Substitutions in an antibody Fv directed at the head-to-tail stopper

A tryptophan exposed on a β-strand is the landmark of this site on the target, the head-to-tail stopper. Around it lie other strand residues, including neighbouring histidines, and an N-terminal loop with both acidic and hydrophobic side chains. All structures and outcomes here come from a prediction model rather than measurement, and real binding may differ.

Target sequence: MIDEAVLPHLVDVLTAGTRTDRYGNEVEDWASPSRQSARAWMQQQTSAEETDQRNAQIGEWTLICNPVDVDGNPLAVTGASRVEWNSSTFEVAGPAGPAWSPEELHHYEVRLRVVEG

Starting Fv, numbered sequentially along each chain: VH: DVQLQESGPSLVKPSQTLSLTCSVTGDSSKIYYLSWIRKFPGNRLEYMGYVNRKGKARYNPSLKSRISITRDTSKNQYYLDLNSVTTEDTATYYCANGQMEYWGQGTLVTVSA VL: DIVLTQSPATLSVTPGNSVSLSCRASQSIYYLLHWYQQKSHESPRLLIKYASILESGIPSRFRGRGRGTRFRLSINSVETEDFGMYFCQQLFKFPFTFGGGTKLEIK

Here is the predicted structure of the unmutated complex.
């Protein structure tokens, strides 16, 4: 795991709940997501500054975090995860990026995109 | 913004303890972890260790029996103690935050008889 | 400890030309590598975080790339203020070791 000394930010990682629609299908439910707080590094990508001046904060971001939350519970970041930080909500842009040491999951590197409201 | 400043003696005798202070001014909320790094003659950098505001510290194993990093939260000051110094401890000593975005100016400490 | 090997030790360049500096890790560190510049009588200055993320206030002529064991710092159109020492540092495993440095000097 990455030492916490180099992970200065506190984020929430959200996972959708599930609900049953009227046809009995299980679907995602974002009304009451589960939430885990984690120490992280959040960095806006420089290239996002070139896309739209009114939306300078909508650009791509990089999340770096450990596979454990602040309470010591296992944390998974997947393509379906959402992240909240600094009053913004982000979704995973592309595949989740697990990084391994020889015998264990070491950390995540994840590309994020700001969710439009 | 935040500023870091090292202070302490510039000359220490062998076998003594080298003691330095890092003073934090400005937006101290940007400093949760405080690191000590040193640069030897010949431009070799060594990461020495850190302490956080809660007093949790971690030390480079090469120094673990000689090093102590502490803090005084009421003064926004952080301290480095390095015991039993030799001439090989002659270096410029820096404090920096955990991400090493903010560095002090550095202080040269010479260990000489 | 993870060893970082920087090459070349010294790089002479005429201002206006482009250069590339190398940092090699003794094991995979993924992208957990920072780059620093240090000019004479100054403190280290963070340039690049996590192999490729440009620190705020650093000119866009600096570019980092790499993953795993091999990393490069590129400077497009070197300016006179760019001369000095460059260090890489790994953040994968404590202690956060540094490379031996590359000196960038005027040709």
């Amino acid at each position: 795991m990455i030492d916490e000394a180099v992970l200065p930010h506190l984020v929430d990682v959200l996972t959708a709940g599930t609900r049953t629609d009227r046809y009995g299908n299980e679907v995602e439910d974002w009304a009451s997501p589960s939430r885990q707080s984690a120490r992280a590094w959040m960095q806006q990508q420089t290239s996002a500054e070139e896309t739209d001046q009114r939306n300078a904060q909508i650009g791509e971001w990089t999340l770096i975090c450990n596979p454990v939350d602040v309470d010591g519970n296992p944390l998974a970041v997947t393509g379906a995860s959402r992240v909240e930080w600094n009053s913004s909500t982000f979704e995973v842009a592309g595949p989740a990026g697990p990084a391994w040491s020889p015998e264990e999951l070491h950390h995540y590197e994840v590309r994020l995109r700001v969710v439009e409201g | 913004d935040v500023q870091l400043q090292e202070s302490g003696p510039s000359l220490v005798k062998p076998s003594q303890t080298l003691s330095l202070t890092c003073s934090v001014t400005g937006d101290s909320s940007k400093i949760y972890y405080l690191s000590w790094i040193r640069k030897f003659p010949g431009n070799r950098l060594e990461y020495m260790g850190y302490v956080n505001r809660k007093g949790k510290a971690r030390y480079n194993p090469s120094l673990k029996s000689r090093i102590s990093i502490t803090r005084d939260t009421s003064k926004n000051q952080y301290y480095l103690d390095l015991n039993s110094v030799t001439t090989e401890d002659t270096a410029t000593y820096y404090c920096a935050n955990g991400q090493m975005e903010y560095w002090g100016q550095g202080t040269l400490v010479t260990v000489s008889a | 400890d993870i060893v970082l090997t920087q090459s070349p030790a010294t790089l002479s360049v005429t201002p206006g030309n482009s250069v590339s500096l190398s940092c090699r890790a003794s094991q995979s560190i993924y992208y957990l590598l920072h780059w620093y510049q240090q000019k004479s009588h100054e403190s280290p200055r963070l340039l690049i975080k996590y192999a490729s993320i440009l620190e705020s206030g650093i000119p866009s002529r600096f570019r980092g790339r790499g993953r795993g064991t091999r990393f490069r710092l590129s400077i497009n159109s070197v300016e006179t203020e760019d001369f000095g020492m460059y260090f890489c540092q790994q953040l994968f495993k404590f202690p956060f070791t540094f490379g031996g440095g590359t000196k960038l000097e005027i040709k």

In the starting model, the heavy chain mainly engages the target loop from D3 to P8. The light chain covers target W41, Q43 and I64 and the strands between A99 and E109. Each design is compared with the baseline, the best design up to that point.

Design 1. Heavy-chain N52→S shortens a CDR-H2 residue that has no consistent contact with the target. Compared with the starting baseline, the variant's predicted binding is judged equivalent, and N52 stays. Serine finds no lasting partner either, so the exchange of small polar groups probably changes little at the interface.

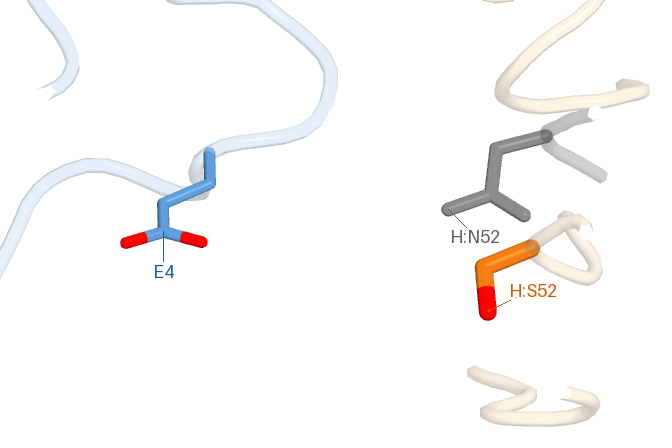
Heavy-chain N52→S beside target E4, with the old side chain in gray, the new one in orange and the target in blue. Only one of the repeated predictions is pictured each time, with dashes for its possible hydrogen bonds; the text goes by what most predictions agree on, which may be fewer bonds.

Design 2. Heavy-chain Y33→V replaces a CDR-H1 ring that rests against target E4 and A5. According to the structural model, the substitution increases binding, and it enters the baseline. Valine keeps the contact with A5, while heavy-chain N52 now hydrogen-bonds to target E4. Heavy-chain Y32 also reaches target R39, and light-chain F96 meets target A5. The smaller side chain may let its neighbours settle around the loop.

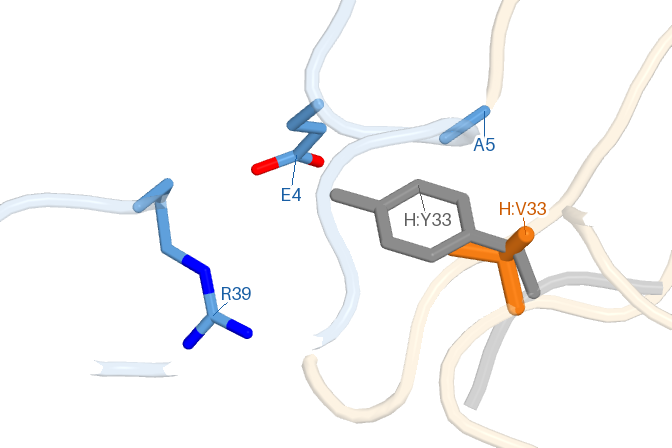
Heavy-chain Y33→V with target E4, A5 and R39.

Design 3. Light-chain Y31→V removes a CDR-L1 tyrosine that contacts target I64 and E109 and hydrogen-bonds to H107. Predicted affinity improves over the baseline, and V31 is carried forward. Valine only grazes I64 and E109, but light-chain L32 now meets target I64, and light-chain F92 gains contact with target S101 and a backbone hydrogen bond to H106. The benefit seems to come from a closer fit of the surrounding residues.

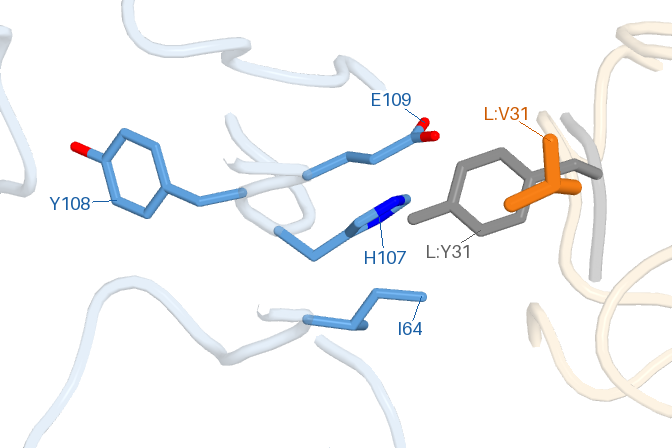
Light-chain Y31→V with target I64, H107 and E109.

Design 4. Heavy-chain Y50→E changes a CDR-H2 residue that hydrogen-bonds to target D3 and lies against D3 and A5. Once glutamate is introduced, the Fv is expected to become a far weaker binder, so Y50 stays. The model cannot place the new residue reliably, leaving no contacts to interpret. Repulsion from the acidic target residues D3 and E4 is a plausible cause.

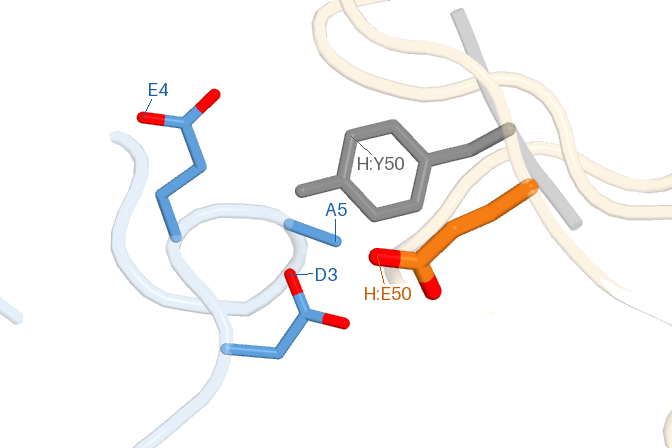
Heavy-chain Y50→E with target D3, E4 and A5.

Design 5. Light-chain F92→L alters a CDR-L3 residue that touches target S101, H106 and H107, with a backbone hydrogen bond to H106. Set against the baseline, the variant is computed to bind worse and is dropped. Leucine merely brushes H106, and light-chain L32 loses target I64. A branched aliphatic group probably cannot cover the histidines as a flat ring does.

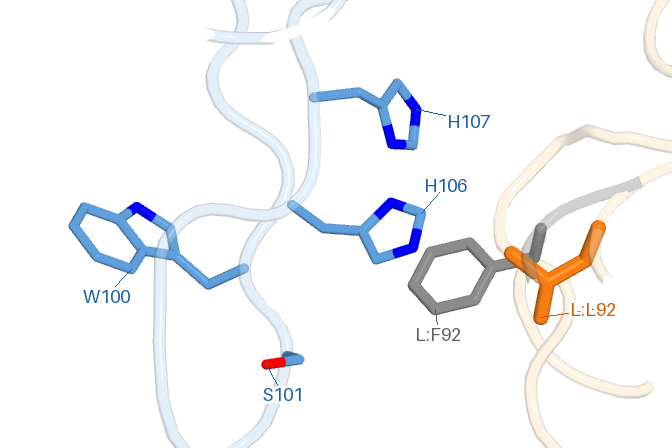
Light-chain F92→L with target S101, H106 and H107.

Design 6. Heavy-chain Y50→R replaces the tyrosine that sits on target D3 and A5 and hydrogen-bonds to D3. The model indicates increased binding, and R50 joins the baseline. Arginine forms salt bridges with target D3 and E4, while heavy-chain Y32 gains contact with E4 and light-chain F94 with D3. Charge complementarity would explain both this result and the opposite effect of glutamate.

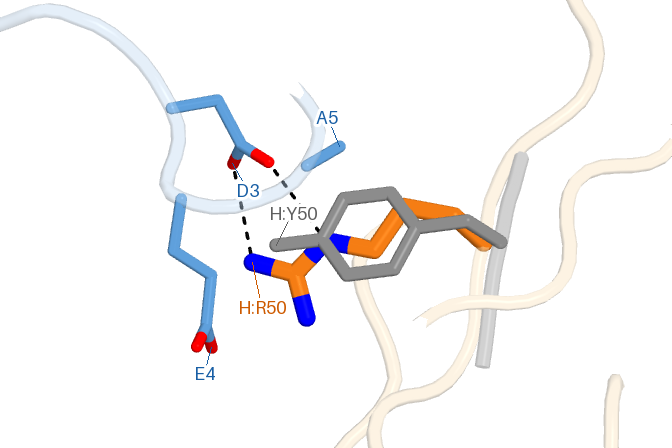
Heavy-chain Y50→R with target D3, E4 and A5.

Design 7. Heavy-chain Y32→D exchanges a CDR-H1 ring lying against target E4 for a short acid. Predicted affinity shows no clear departure from the baseline, which keeps Y32. Aspartate forms a salt bridge with target R39, and heavy-chain R50 adds packing against target E4. The new ion pair may only offset the lost ring contact and the cost of desolvating the charges.

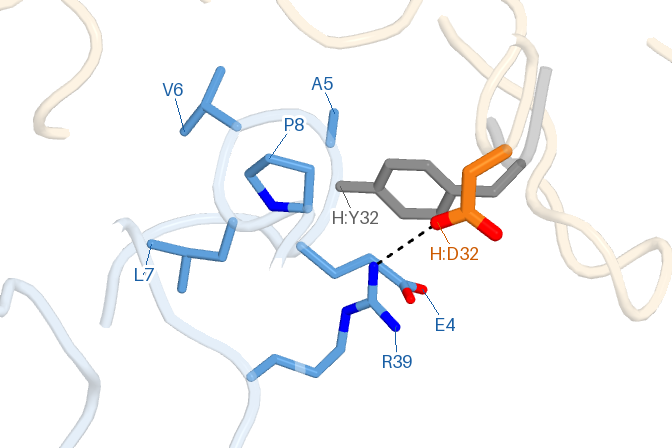
Heavy-chain Y32→D with target E4 to P8 and R39.

Design 8. Heavy-chain Y32→M puts a flexible, nonpolar side chain in place of the same ring on target E4. With methionine present, the modelled Fv binds neither more tightly nor more weakly, and the baseline stands. Methionine makes only glancing contact with target P8 and R39, which suggests that the tyrosine's packing contributes little.

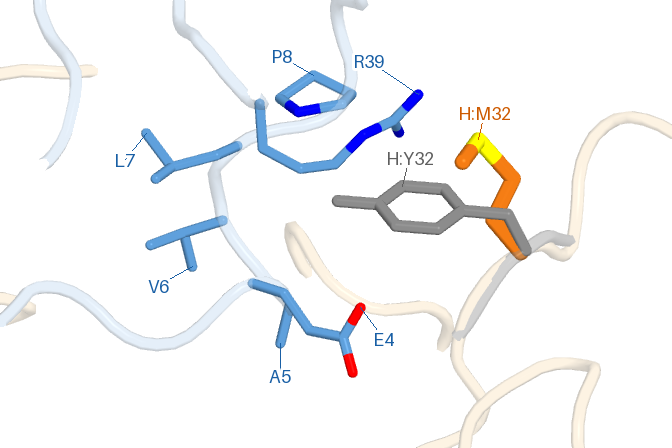
Heavy-chain Y32→M with target E4 to P8 and R39.

Design 9. Light-chain K49→Y changes a framework residue that leans on target W41. The variant's predicted binding is judged about equal to that of the baseline, and K49 remains. Tyrosine preserves the W41 contact and adds a hydrogen bond to target Q43. That bond may do little more than replace one with water.

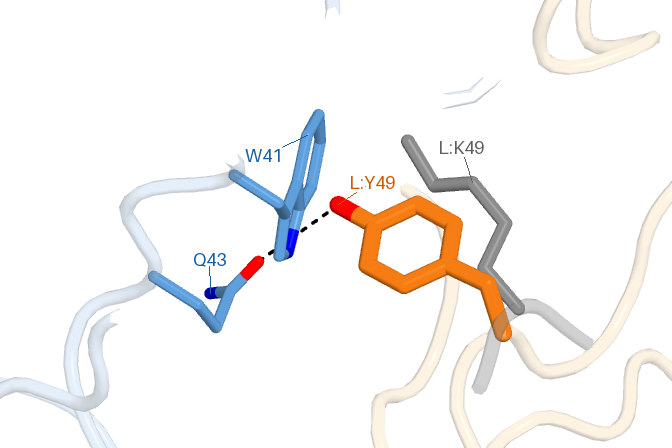
Light-chain K49→Y with target W41 and Q43.

Design 10. Light-chain I53→Q places an amide at a CDR-L2 position in contact with target Q43. According to the model, binding is essentially unaffected, so I53 stays. Glutamine lies against Q43 as isoleucine does, and this limited contact appears indifferent to polarity.

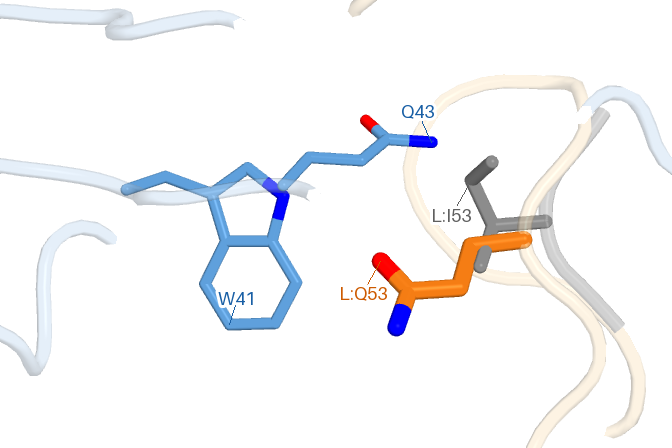
Light-chain I53→Q with target W41 and Q43.

Design 11. Heavy-chain V33→P replaces the CDR-H1 valine that touches target A5. Predicted affinity declines steeply from the baseline, and V33 is retained. Proline still meets A5, but target E4 loses its salt bridge with heavy-chain R50 and its contact with heavy-chain Y32. Light-chain F94 also parts from target D3. Proline restricts the backbone and lacks an amide hydrogen, so it may distort the surface that holds the acidic loop.

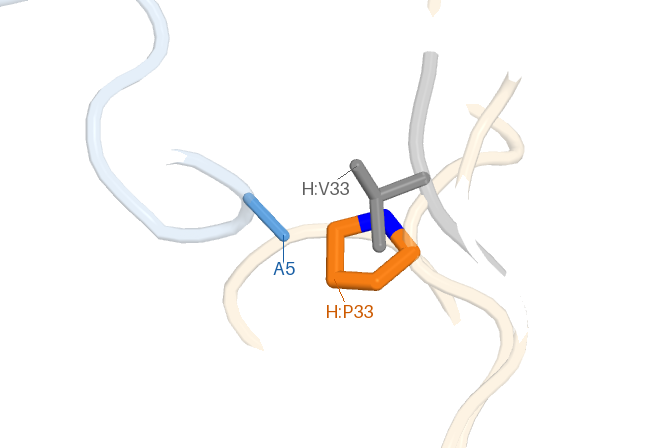
Heavy-chain V33→P with target A5.

Design 12. Heavy-chain Y32→V trades the ring beside target E4 for a small branched group. Once valine is in place, the Fv is expected to bind about as tightly as before, and the baseline is unchanged. Valine has no persistent target contact, while heavy-chain R50 adds packing against target E4. Together with the aspartate and methionine results, this points to a permissive position.

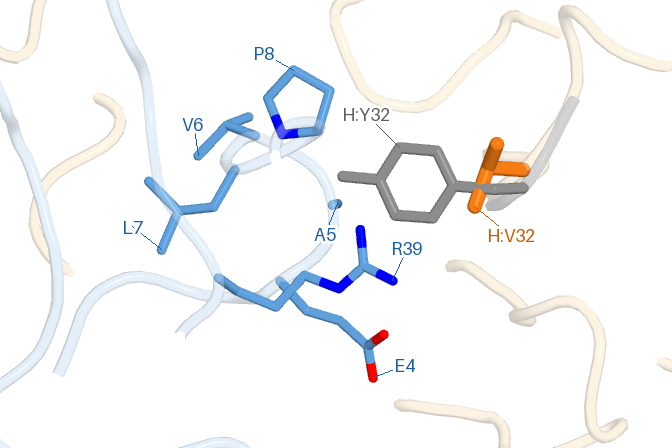
Heavy-chain Y32→V with target E4 to P8 and R39.

Design 13. Light-chain I53→S shrinks the CDR-L2 side chain adjoining target Q43. Assessed against the baseline, the variant has equivalent computed binding and is not adopted. Serine still touches Q43, and heavy-chain Y32 and R50 both pick up target A5. The bulk of isoleucine apparently adds little here.

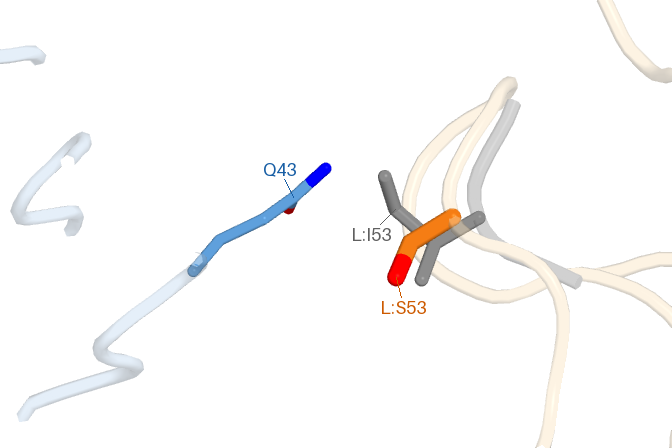
Light-chain I53→S with target Q43.

Design 14. Light-chain F92→V removes the ring covering target S101, H106 and H107, at the residue that makes a backbone hydrogen bond to H106. In the model, binding decreases sharply, so F92 stays. Valine only skims target M1 and H106, and the hydrogen bond disappears. Light-chain L32 loses target I64, and light-chain F94 loses target D3. New contacts from light-chain Y30 to target H106 and light-chain K49 to target Q43 do not compensate. As with leucine, the missing aromatic surface is the likely cause.

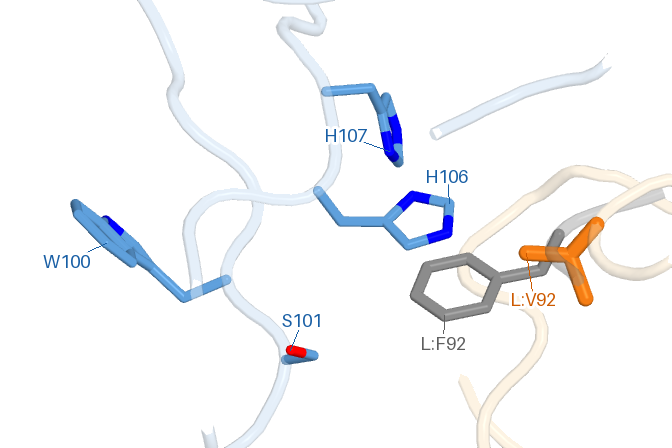
Light-chain F92→V with target S101, H106 and H107.

Design 15. Light-chain I53→F introduces a ring where isoleucine touches only target Q43. Predicted affinity rises above the baseline, and F53 is carried forward. Phenylalanine spreads across target W41, Q43, Q45 and T62. Heavy-chain R50 also gains contact with target A5, and light-chain Y30 with target W100. The broad ring probably covers strand surface that isoleucine, glutamine and serine leave unused.

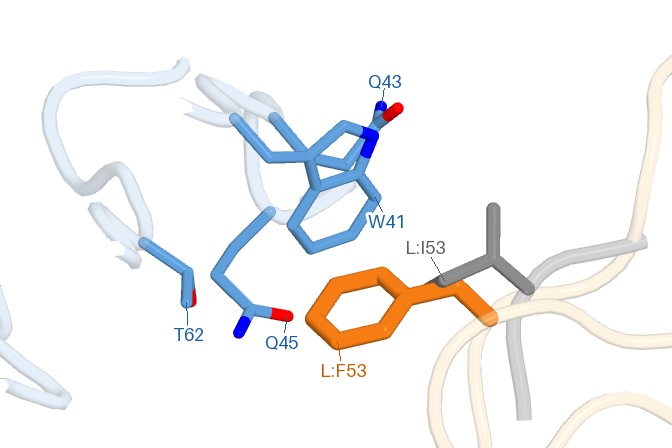
Light-chain I53→F with target W41, Q43, Q45 and T62.

Design 16. Light-chain F96→Q replaces a CDR-L3 ring set against target D3, A5 and V6. With glutamine introduced, the Fv is predicted to be neither a tighter nor a weaker binder, and F96 remains. Glutamine contacts the same residues only faintly. Heavy-chain Y32 loses a hydrogen bond to target R39, and light-chain F53 loses target Q45. The contacts do not explain why these losses are tolerated.

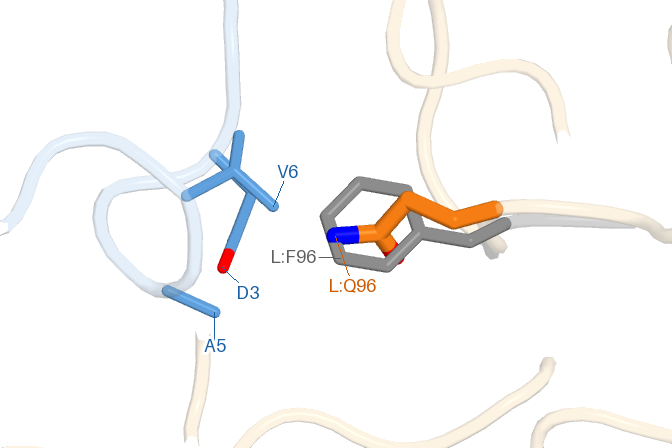
Light-chain F96→Q with target D3, A5 and V6.

Design 17. Light-chain F53→L puts an aliphatic group in place of the ring spanning target W41, Q43, Q45 and T62. Relative to the baseline, the variant's modelled binding is judged far worse, and F53 is kept. Leucine reaches only Q43, and light-chain L91 loses target V6, although heavy-chain Q99 gains target W41. Hydrophobicity alone seems insufficient without the reach and flat face of the ring.

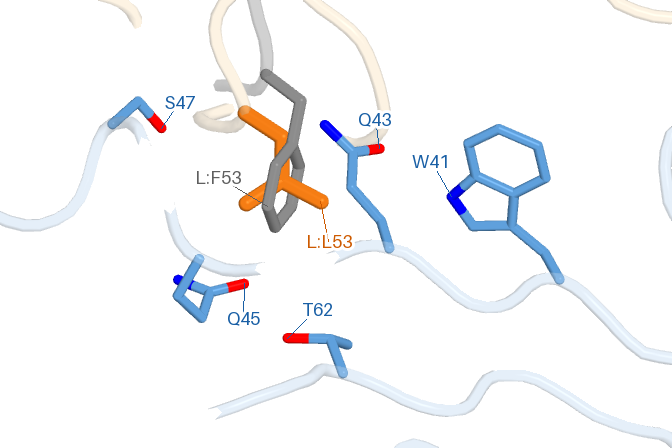
Light-chain F53→L with target W41, Q43, Q45 and T62.

Design 18. Light-chain Y30→F removes the hydroxyl from a CDR-L1 tyrosine that contacts target A99, W100 and H107 and hydrogen-bonds to the W100 backbone. The model finds binding largely unaffected, and Y30 stays. Phenylalanine keeps A99 and H107 but releases W100. Light-chain F92 loses target S101 and H107, and heavy-chain Y32 loses its hydrogen bond to target R39. The ring may matter more than the hydroxyl, though the contacts leave the neutral result partly unexplained.

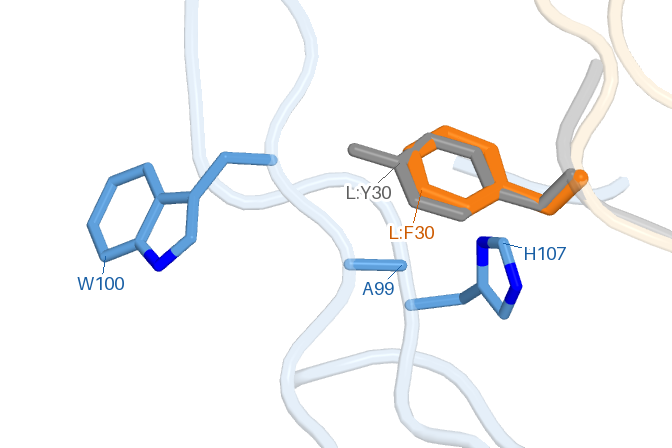
Light-chain Y30→F with target A99, W100 and H107.

The best design overall is design 15, which combines heavy-chain Y33→V/Y50→R with light-chain Y31→V/I53→F. It is predicted to bind far better than the starting Fv, and its interface is modelled with confidence.

Final sequence: VH: DVQLQESGPSLVKPSQTLSLTCSVTGDSSKIYVLSWIRKFPGNRLEYMGRVNRKGKARYNPSLKSRISITRDTSKNQYYLDLNSVTTEDTATYYCANGQMEYWGQGTLVTVSA VL: DIVLTQSPATLSVTPGNSVSLSCRASQSIYVLLHWYQQKSHESPRLLIKYASFLESGIPSRFRGRGRGTRFRLSINSVETEDFGMYFCQQLFKFPFTFGGGTKLEIK

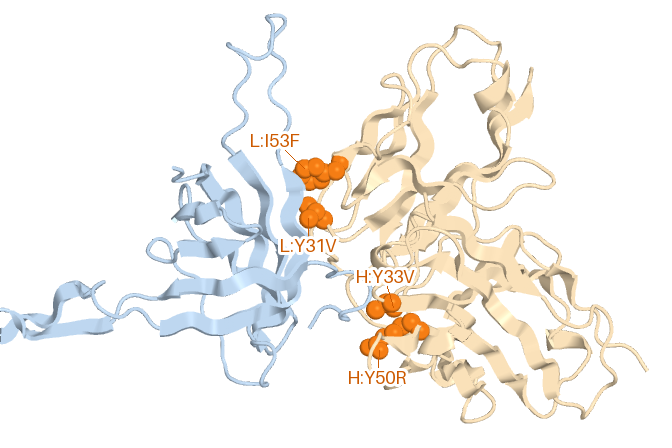
The whole final complex, with the target in pale blue, the binder in pale orange and the side chains that differ from the start as orange spheres.

Against this target, the predictions favor positive charge facing the acidic loop and aromatic rings facing the strands. Heavy-chain R50 pairs with target D3 and E4, supported by heavy-chain R58 at D3. Light-chain F53 covers the patch around target W41 and Q43, and light-chain F92 covers target S101, H106 and H107. At heavy-chain 33 and light-chain 31, compact valine is preferred to tyrosine, probably because it lets neighbouring residues engage.

Heavy-chain 32 and 52 and light-chain 30, 49 and 96 tolerate the substitutions tried, and an added hydrogen bond or salt bridge does not by itself ensure better predicted binding. The predictions favor avoiding an acid at heavy-chain 50, proline at heavy-chain 33, and aliphatic replacements for the rings at light-chain 53 and 92.